# Mutating an antibody Fv against toxin ChpB

Target, toxin ChpB from Betaproteobacteria: MVGRHTSFDRGDIVRVSLNPVQGKELQGDMRPALVLSTRPFNQLGTALIAPITQGGSLARFAGFAVSLMGSGTETQGVVLVNAVRTLDLAARHAKKIEVAPDFVVEEALAKLRTIVD

Starting Fv, with VH and VL each numbered sequentially: VH: DVQLQESGPSLVKPSQTLSLTCSVTGDPDKVKMASWIRKFPGNRLEYMGFVNKSGEPYYNPSLKSRISITRDTSKNQYYLDLNSVTTEDTATYYCANNTFEYWGQGTLVTVSA VL: DIVLTQSPATLSVTPGNSVSLSCRASQSIIKRLHWYQQKSHESPRLLIKYASERVSGIPSRFSGSGSGTDFTLSINSVETEDFGMYFCQQLGGENVTFGGGTKLEIK

The two are predicted to dock like this:
Amino acid sequence: MVGRHTSFDRGDIVRVSLNPVQGKELQGDMRPALVLSTRPFNQLGTALIAPITQGGSLARFAGFAVSLMGSGTETQGVVLVNAVRTLDLAARHAKKIEVAPDFVVEEALAKLRTIVD
Amino acid sequence: DVQLQESGPSLVKPSQTLSLTCSVTGDPDKVKMASWIRKFPGNRLEYMGFVNKSGEPYYNPSLKSRISITRDTSKNQYYLDLNSVTTEDTATYYCANNTFEYWGQGTLVTVSA
Amino acid sequence: DIVLTQSPATLSVTPGNSVSLSCRASQSIIKRLHWYQQKSHESPRLLIKYASERVSGIPSRFSGSGSGTDFTLSINSVETEDFGMYFCQQLGGENVTFGGGTKLEIK
Repeated sequence: MVGRHTSFDRGDIVRVSLNPVQGKELQGDMRPALVLSTRPFNQLGTALIAPITQGGSLARFAGFAVSLMGSGTETQGVVLVNAVRTLDLAARHAKKIEVAPDFVVEEALAKLRTIVD
Repeated sequence: DVQLQESGPSLVKPSQTLSLTCSVTGDPDKVKMASWIRKFPGNRLEYMGFVNKSGEPYYNPSLKSRISITRDTSKNQYYLDLNSVTTEDTATYYCANNTFEYWGQGTLVTVSA
Repeated sequence: DIVLTQSPATLSVTPGNSVSLSCRASQSIIKRLHWYQQKSHESPRLLIKYASERVSGIPSRFSGSGSGTDFTLSINSVETEDFGMYFCQQLGGENVTFGGGTKLEIK
């Protein structure tokens, strides 16, 4: 697959389409997401990501949200650990924005662990 | 080695738009995104919002209908517009960087007829 | 919004004594809490970030502790320059909020 020569790693904040219908991505429909799976896993073709919302209510899922506010990242908003999914980032033309601070990644993984443990 | 400074009018009449500027001097690489915060009489602090490097804003929901936060990268300036002010908007207005490590000195704005 | 409740509202202390200031969050913010000092006619000064990380240049007599909903700022051997307002700030939600403050004043 052309475009898979560089894989993403845990901690990457990427811009990617979260639209469930591939091939119908609209300009400006790219949303930020935090990569939670490691590079060795991601090299197999899909990555586990958590979307980042830049607005909206946290009330229903507040216990699974990790805020980026004040963390120093360019991307701001809240990582939604309850909305994790696997995506083919290359097929969706994902672009790396930045790397999240370690403590953000650690908090997100801790919350994910509570879901699966 | 970085300084933020708020400027603008100190007195605004009710129903007008409050417009403030945050100017960044020194090392502009230390402040690439800015937030606005205000302090009311009685020591209550309120986060108003910010604008990121791409010019995308985030606003406190309580202000969303009246607030605009923008930037001019070439001037290293950030702007706050608050529409339709009332006496309840009397406060000291601060700008700060996105990690809240650098703050301006603040500017008192009084809203009075 | 996550509400931060600071207590006491006012704390009178003789210089040289130690004090503790409380901040309680209405829901868990893990360690997403900052502490500020603000003296009269000055801007807020960040003292402690992320509950316990002292900012460079802040005297070691200041320390922060806590996690979840209960947080404490401790000042060992208060100096005359320490009097003023202290605020907590949460960064654990979509909106940033501040506590109502504690005034530290000379006894």

All structures and effects on binding here are a model's predictions, not measurements.

## 1. What does VH Y58V + VL E94Q do?

Result: A large predicted loss, so the starting Fv remains the working design. Originally, VH Tyr58 (CDR-H2) rests against target Met69, and VL Glu94 (CDR-L3) against target Gly56 and Leu58. The mutant gives up an aromatic ring and a charge, but it cannot be placed reliably, so contacts cannot tell us which matters.

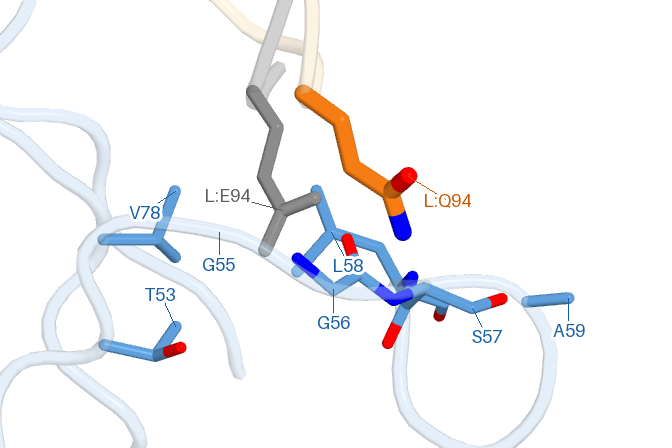
VL E94Q, overlaid on the earlier pose, near target Gly56 and Leu58 (old side chain gray, new orange, target blue). Here and below, any dashes link polar atoms that lie close in one sampled model; only those that persist from model to model count as bonds in the text.

## 2. How does VH N98Q + VL G92L fare?

Result: The modelled interaction gets stronger, and both mutations are kept. VH Gln98 (CDR-H3) lies against target Gly72, replacing asparagine's hydrogen bond to the target Thr73 backbone. VL Leu92 (CDR-L3) adds hydrophobic contact with target Leu58 and a backbone hydrogen bond to target Ser67, which glycine only grazed. Either mutation could be responsible, and the gain comes despite VH Lys53 losing its salt bridge to target Glu74.

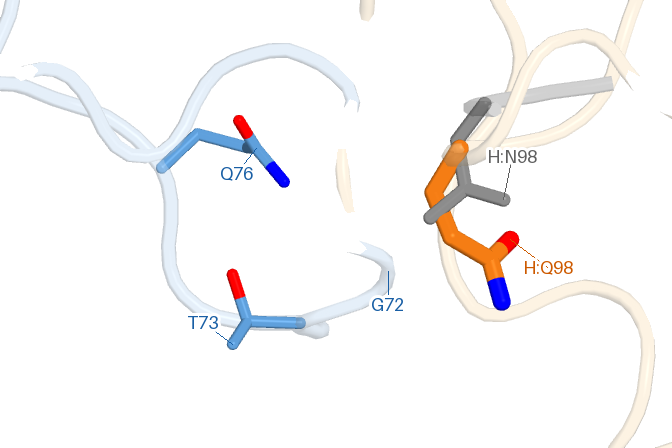
VH N98Q beside target Gly72, Thr73 and Gln76.

## 3. What follows from VL R32Y?

Result: Predicted affinity is higher, and the mutation joins the working design. In CDR-L1, tyrosine preserves arginine's hydrogen bond to the target Ser67 backbone, trades the salt bridge with target Glu107 for a hydrogen bond, and adds contact with target Val66. VL Lys31 takes over the salt bridge, so the ring may add packing without sacrificing charge pairing.

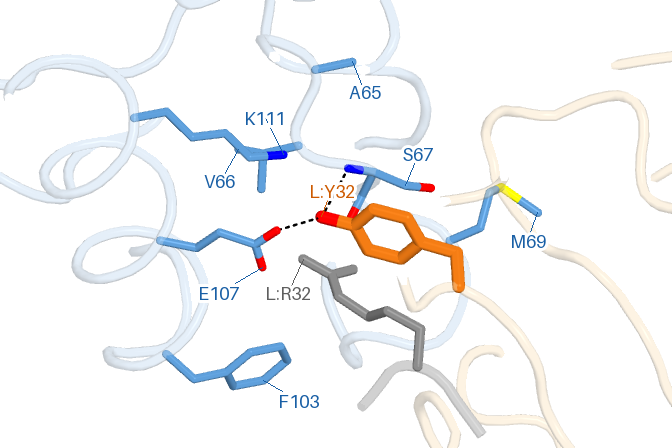
VL R32Y with target Val66, Ser67 and Glu107.

## 4. What about VL G93T + E94D?

Result: The pair is predicted to be neutral and is dropped. In CDR-L3, VL Thr93 reaches target Val78, while the backbone bond to target Ser67 shifts from VL Gly93 to VL Leu92. VL Asp94 retains glutamate's contacts with target Gln54 and Gly55 and adds target Met69, with no evident benefit.

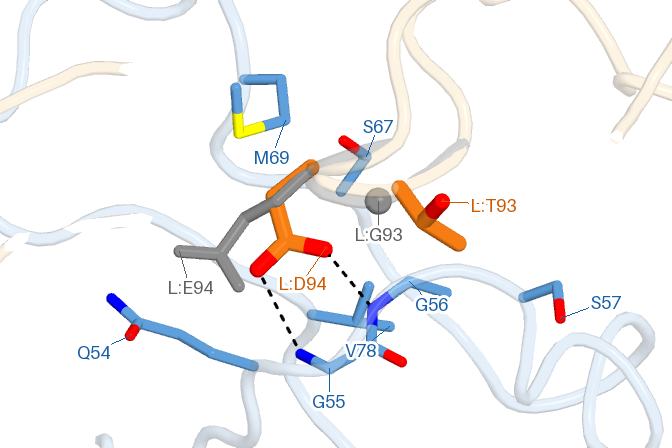
VL G93T + E94D near target Gln54, Gly55 and Val78.

## 5. What happens with two shorter acids, VH E56D + VL E94D?

Result: Predicted affinity holds steady, and the working design stands. VH Asp56 (CDR-H2) loses glutamate's salt bridge to target Arg15, while VL Asp94 still bonds to the target Gly55 backbone. The bridge may matter little, or new contacts from VH Phe100 and VL Val96 to target Met69 may compensate.

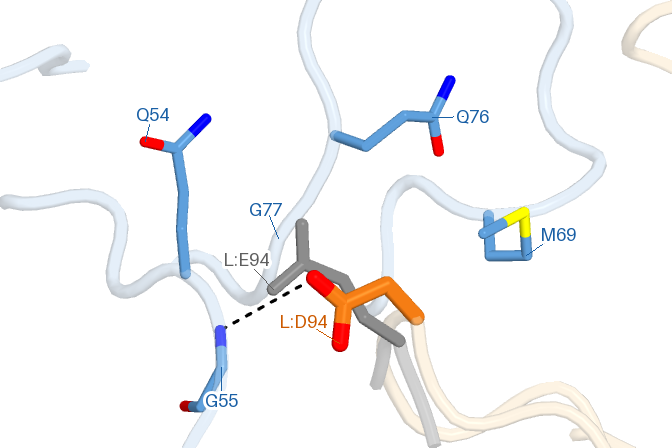
VL E94D near target Gln54, Gly55 and Met69.

## 6. How does the interface respond to VL L91W?

Result: The mutant is far less likely to bind, by the model, and is discarded. VL Leu91 (CDR-L3) touches target Met69 and bonds through its backbone to target Ser67. Tryptophan keeps only the former contact. Hydrogen bonds from VL Tyr32 to target Glu107 and VL Tyr50 to target Gly70 also vanish, suggesting that the bulky ring displaces its neighbors.

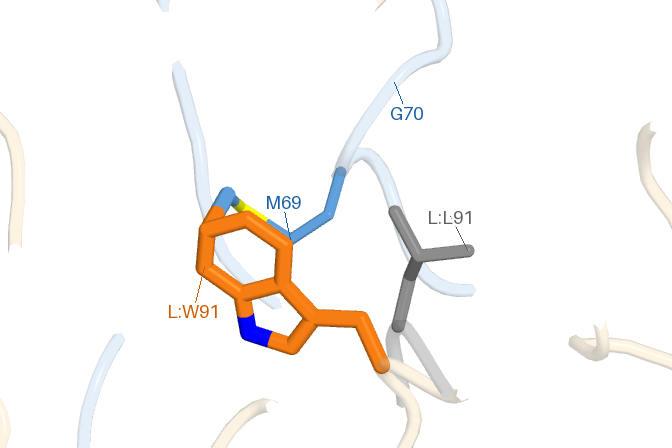
VL L91W beside target Met69 and Gly70.

## 7. What comes of VH K53N + S54R?

Result: The model sees little change, and neither mutation is kept. In CDR-H2, VH position 53 only brushes target Glu74 either way. VH Arg54 keeps the backbone bond to that glutamate but loses serine's side-chain bond and brings positive charge near target Arg15, perhaps offsetting its added packing.

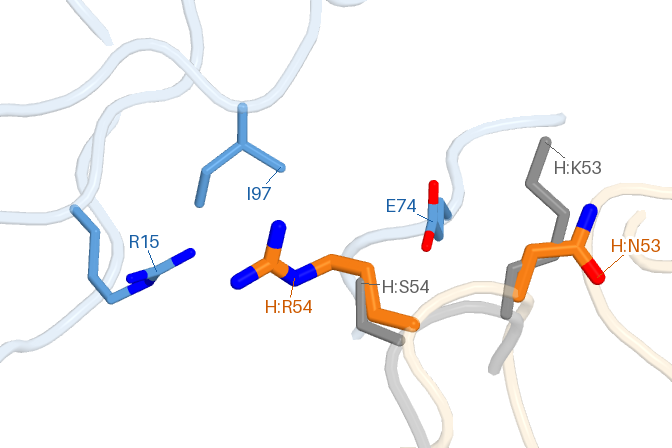
VH K53N + S54R near target Arg15 and Glu74.

## 8. What is the effect of VH T99H?

Result: It is predicted to be deleterious, so threonine stays. VH Thr99 (CDR-H3) skims target Gly70, Ser71 and Gly72. Histidine presses against the last of these, while VL Tyr50 loses its bond to the target Met69 backbone. The larger side chain may nudge this loop out of position.

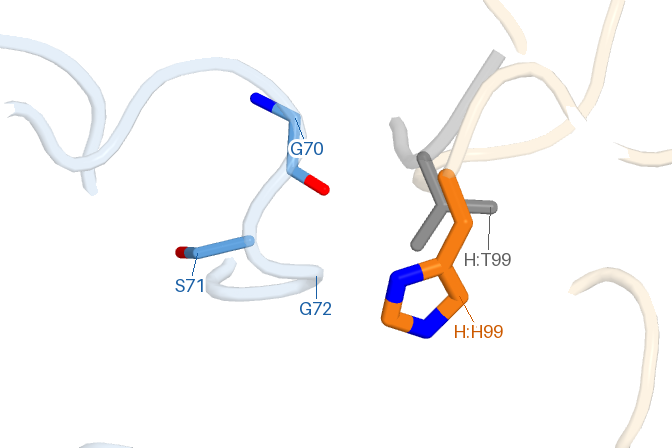
VH T99H beside target Gly70, Ser71 and Gly72.

## 9. Where does VH F100H + VL Y32N lead?

Result: The modelled interaction gets much weaker, and the mutant is rejected. In the working design, VH Phe100 (CDR-H3) covers target Gly70, and VL Tyr32 engages target Val66, Ser67 and Glu107. Smaller polar replacements may sacrifice packing, but without a dependable pose the cause is uncertain.

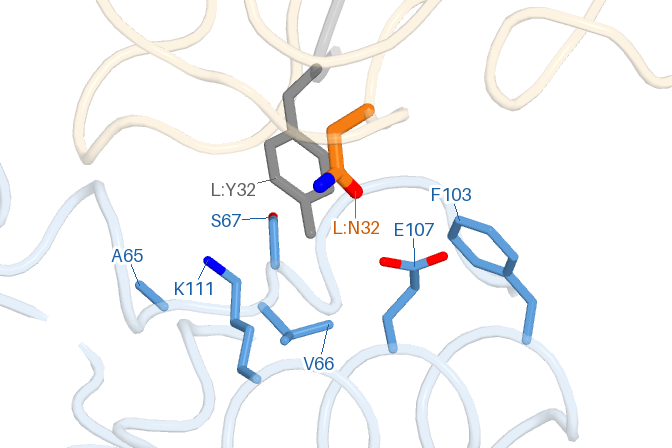
VL Y32N with target Val66, Ser67 and Glu107.

## 10. How does VH P57T + VL G93T compare?

Result: A predicted gain, and both mutations carry forward. VH position 57 (CDR-H2) makes no lasting target contact before or after. VL Thr93 meets target Gly56 and Val78 and hydrogen-bonds to the former's backbone, as VL Glu94 now does too. The bond to target Ser67 again passes to VL Leu92. These bonds may help, but VL G93T was neutral alongside VL E94D, so it cannot take sole credit.

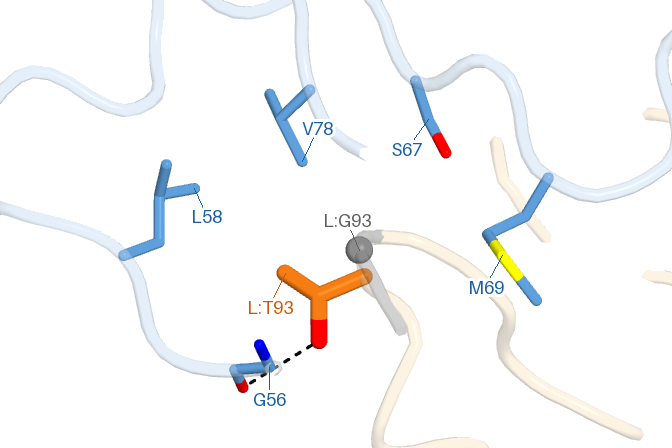
VL G93T near target Gly56, Ser67 and Val78.

## 11. What does VH E56D do alone?

Result: Predicted binding is about the same, and glutamate stays. The shorter aspartate scarcely reaches target Arg15, suggesting that the lost salt bridge contributes little.

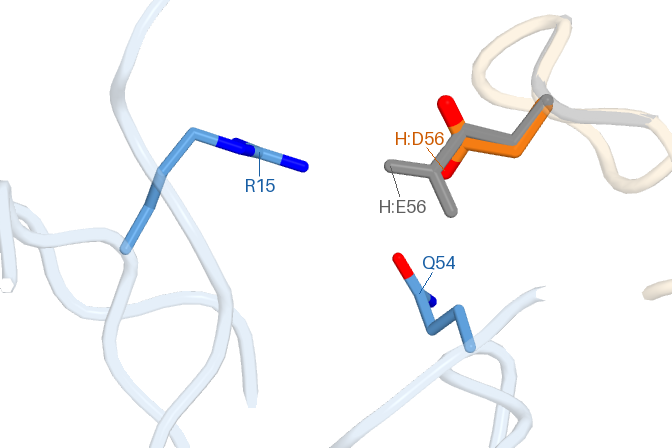
VH E56D near target Arg15 and Gln54.

## 12. What changes with VH N52S + F100Y?

Result: There is no clear predicted gain or loss, so the working design stands. VH Ser52 (CDR-H2) still touches target Glu74 but lacks asparagine's bond to its backbone. VH Tyr100 settles against target Gly70, which phenylalanine now only grazes. The effects may cancel, or both may be small.

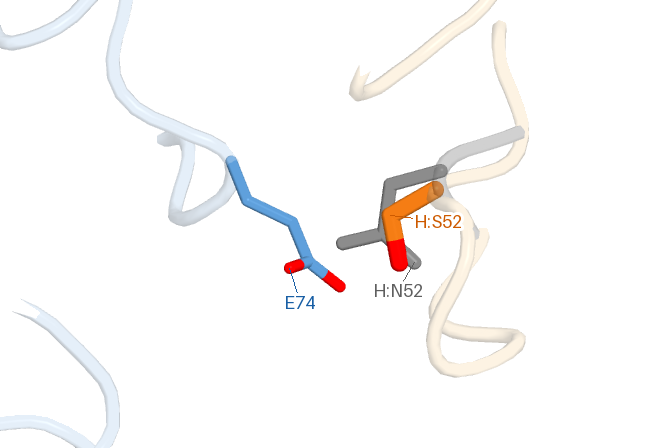
VH N52S beside target Glu74.

## 13. How does VH E56Q + VL Y32T turn out?

Result: This pair is predicted to be neutral and is set aside. VH Gln56 exchanges the bridge to target Arg15 for packing and a hydrogen bond at target Gln76. VL Thr32 loses nearly all of tyrosine's contacts, and VL Lys31 parts from target Glu107. Glutamine may compensate, but the contacts do not clearly explain this tolerance.

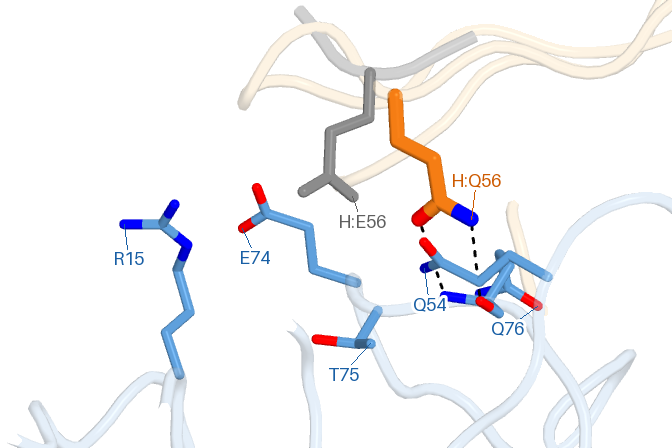
VH E56Q near target Arg15 and Gln76.

## 14. What does VH K32R + S54G bring?

Result: The modelled interaction is about as strong, and neither mutation is adopted. VH Arg32 (CDR-H1) keeps lysine's packing and adds salt bridges to target Glu74 and Glu98. VH Gly54 retains the backbone bond to target Glu74 but loses the hydroxyl's bond, possibly an even trade.

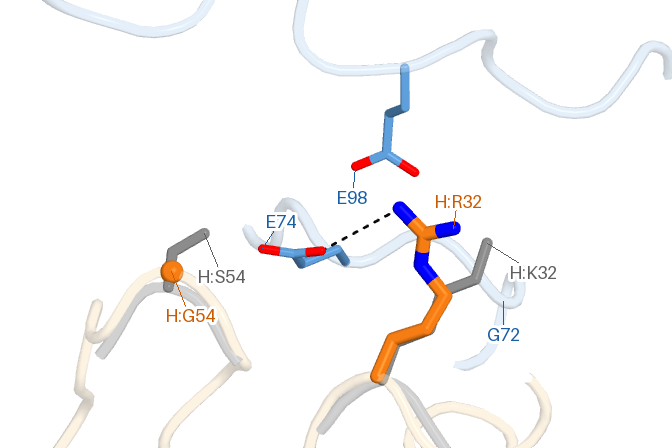
VH K32R + S54G near target Glu74 and Glu98.

## 15. What happens with VL Y32W + L92H?

Result: Predicted affinity is lower, so both are dropped. VL Trp32 still covers target Val66 and Ser67 but loses tyrosine's hydrogen bonds. VL His92 stays against target Leu58 without leucine's backbone bond to target Ser67. Since packing persists, the missing bonds are a plausible cause.

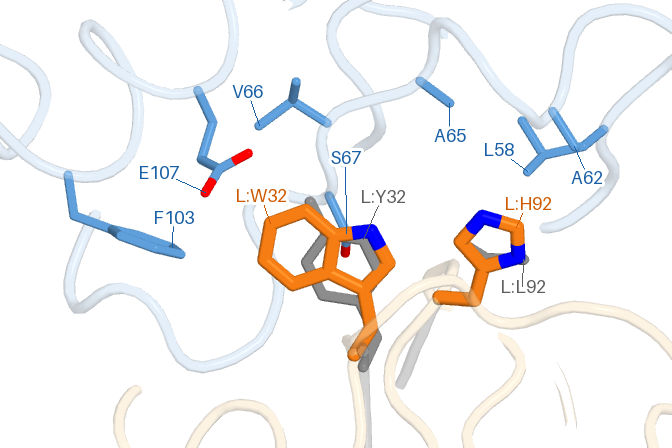
VL Y32W + L92H near target Leu58, Ser67 and Glu107.

## 16. How does VH N52D + F100S fare?

Result: A predicted loss, leaving the working design unchanged. VH Asp52 loses asparagine's bond to target Glu74, and VH Ser54 loses its bonds there too, perhaps because the two acids repel. VH Ser100 gives up phenylalanine's faint contact with target Gly70. Either mutation could contribute.

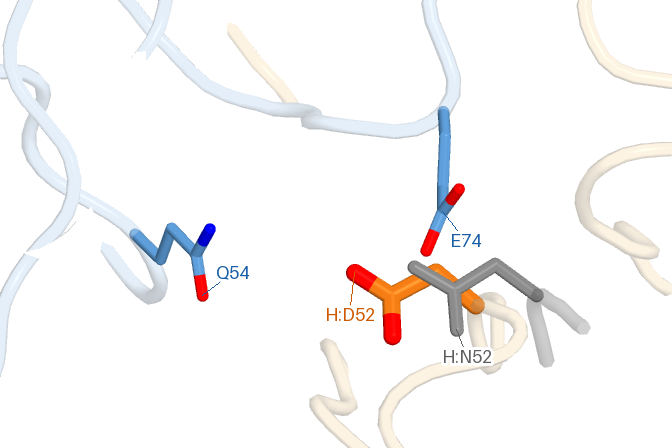
VH N52D near target Gln54 and Glu74.

## What ChpB wants from a binder

The best design carries VH P57T + N98Q and VL R32Y + G92L + G93T. Its predicted binding is far stronger than the starting Fv's, and its interface is confidently modelled.

Final sequence: VH: DVQLQESGPSLVKPSQTLSLTCSVTGDPDKVKMASWIRKFPGNRLEYMGFVNKSGETYYNPSLKSRISITRDTSKNQYYLDLNSVTTEDTATYYCANQTFEYWGQGTLVTVSA VL: DIVLTQSPATLSVTPGNSVSLSCRASQSIIKYLHWYQQKSHESPRLLIKYASERVSGIPSRFSGSGSGTDFTLSINSVETEDFGMYFCQQLLTENVTFGGGTKLEIK

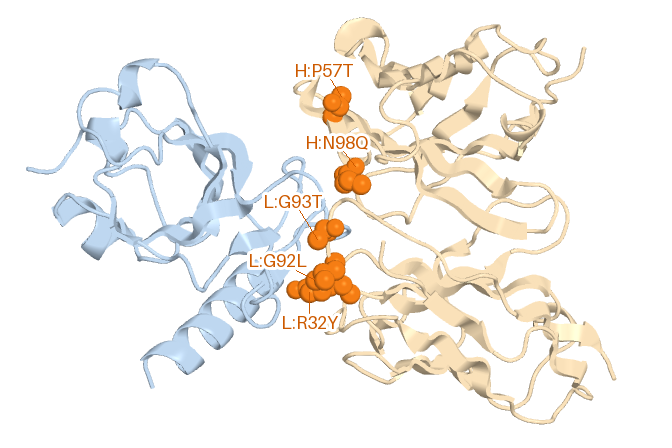
The final complex, target pale blue and binder pale orange, with mutated side chains as orange spheres.

The predictions favor VL residues that combine packing with hydrogen bonds around target Gly56, Leu58, Ser67 and Met69. VL Leu91 is strongly preferred to tryptophan. VL Tyr32 improves on arginine, although threonine is tolerated in one pairing. Hydrophobic VL Leu92 and small, polar VL Thr93 each belong to a favorable pair.

In VH, the predictions favor Gln98 against target Gly72, also as part of a pair, along with compact VH Thr99 and phenylalanine or tyrosine at VH position 100. Uncharged polar residues at VH position 52 suit target Glu74, while salt bridges to that residue or target Arg15 appear optional.

The model argues against bulky rings at VL 91 and VH 99. Less certainly, since they were only tested in pairs, it disfavors an acid at VH 52 and replacing the large aromatics at VH 58 or VH 100 with smaller side chains.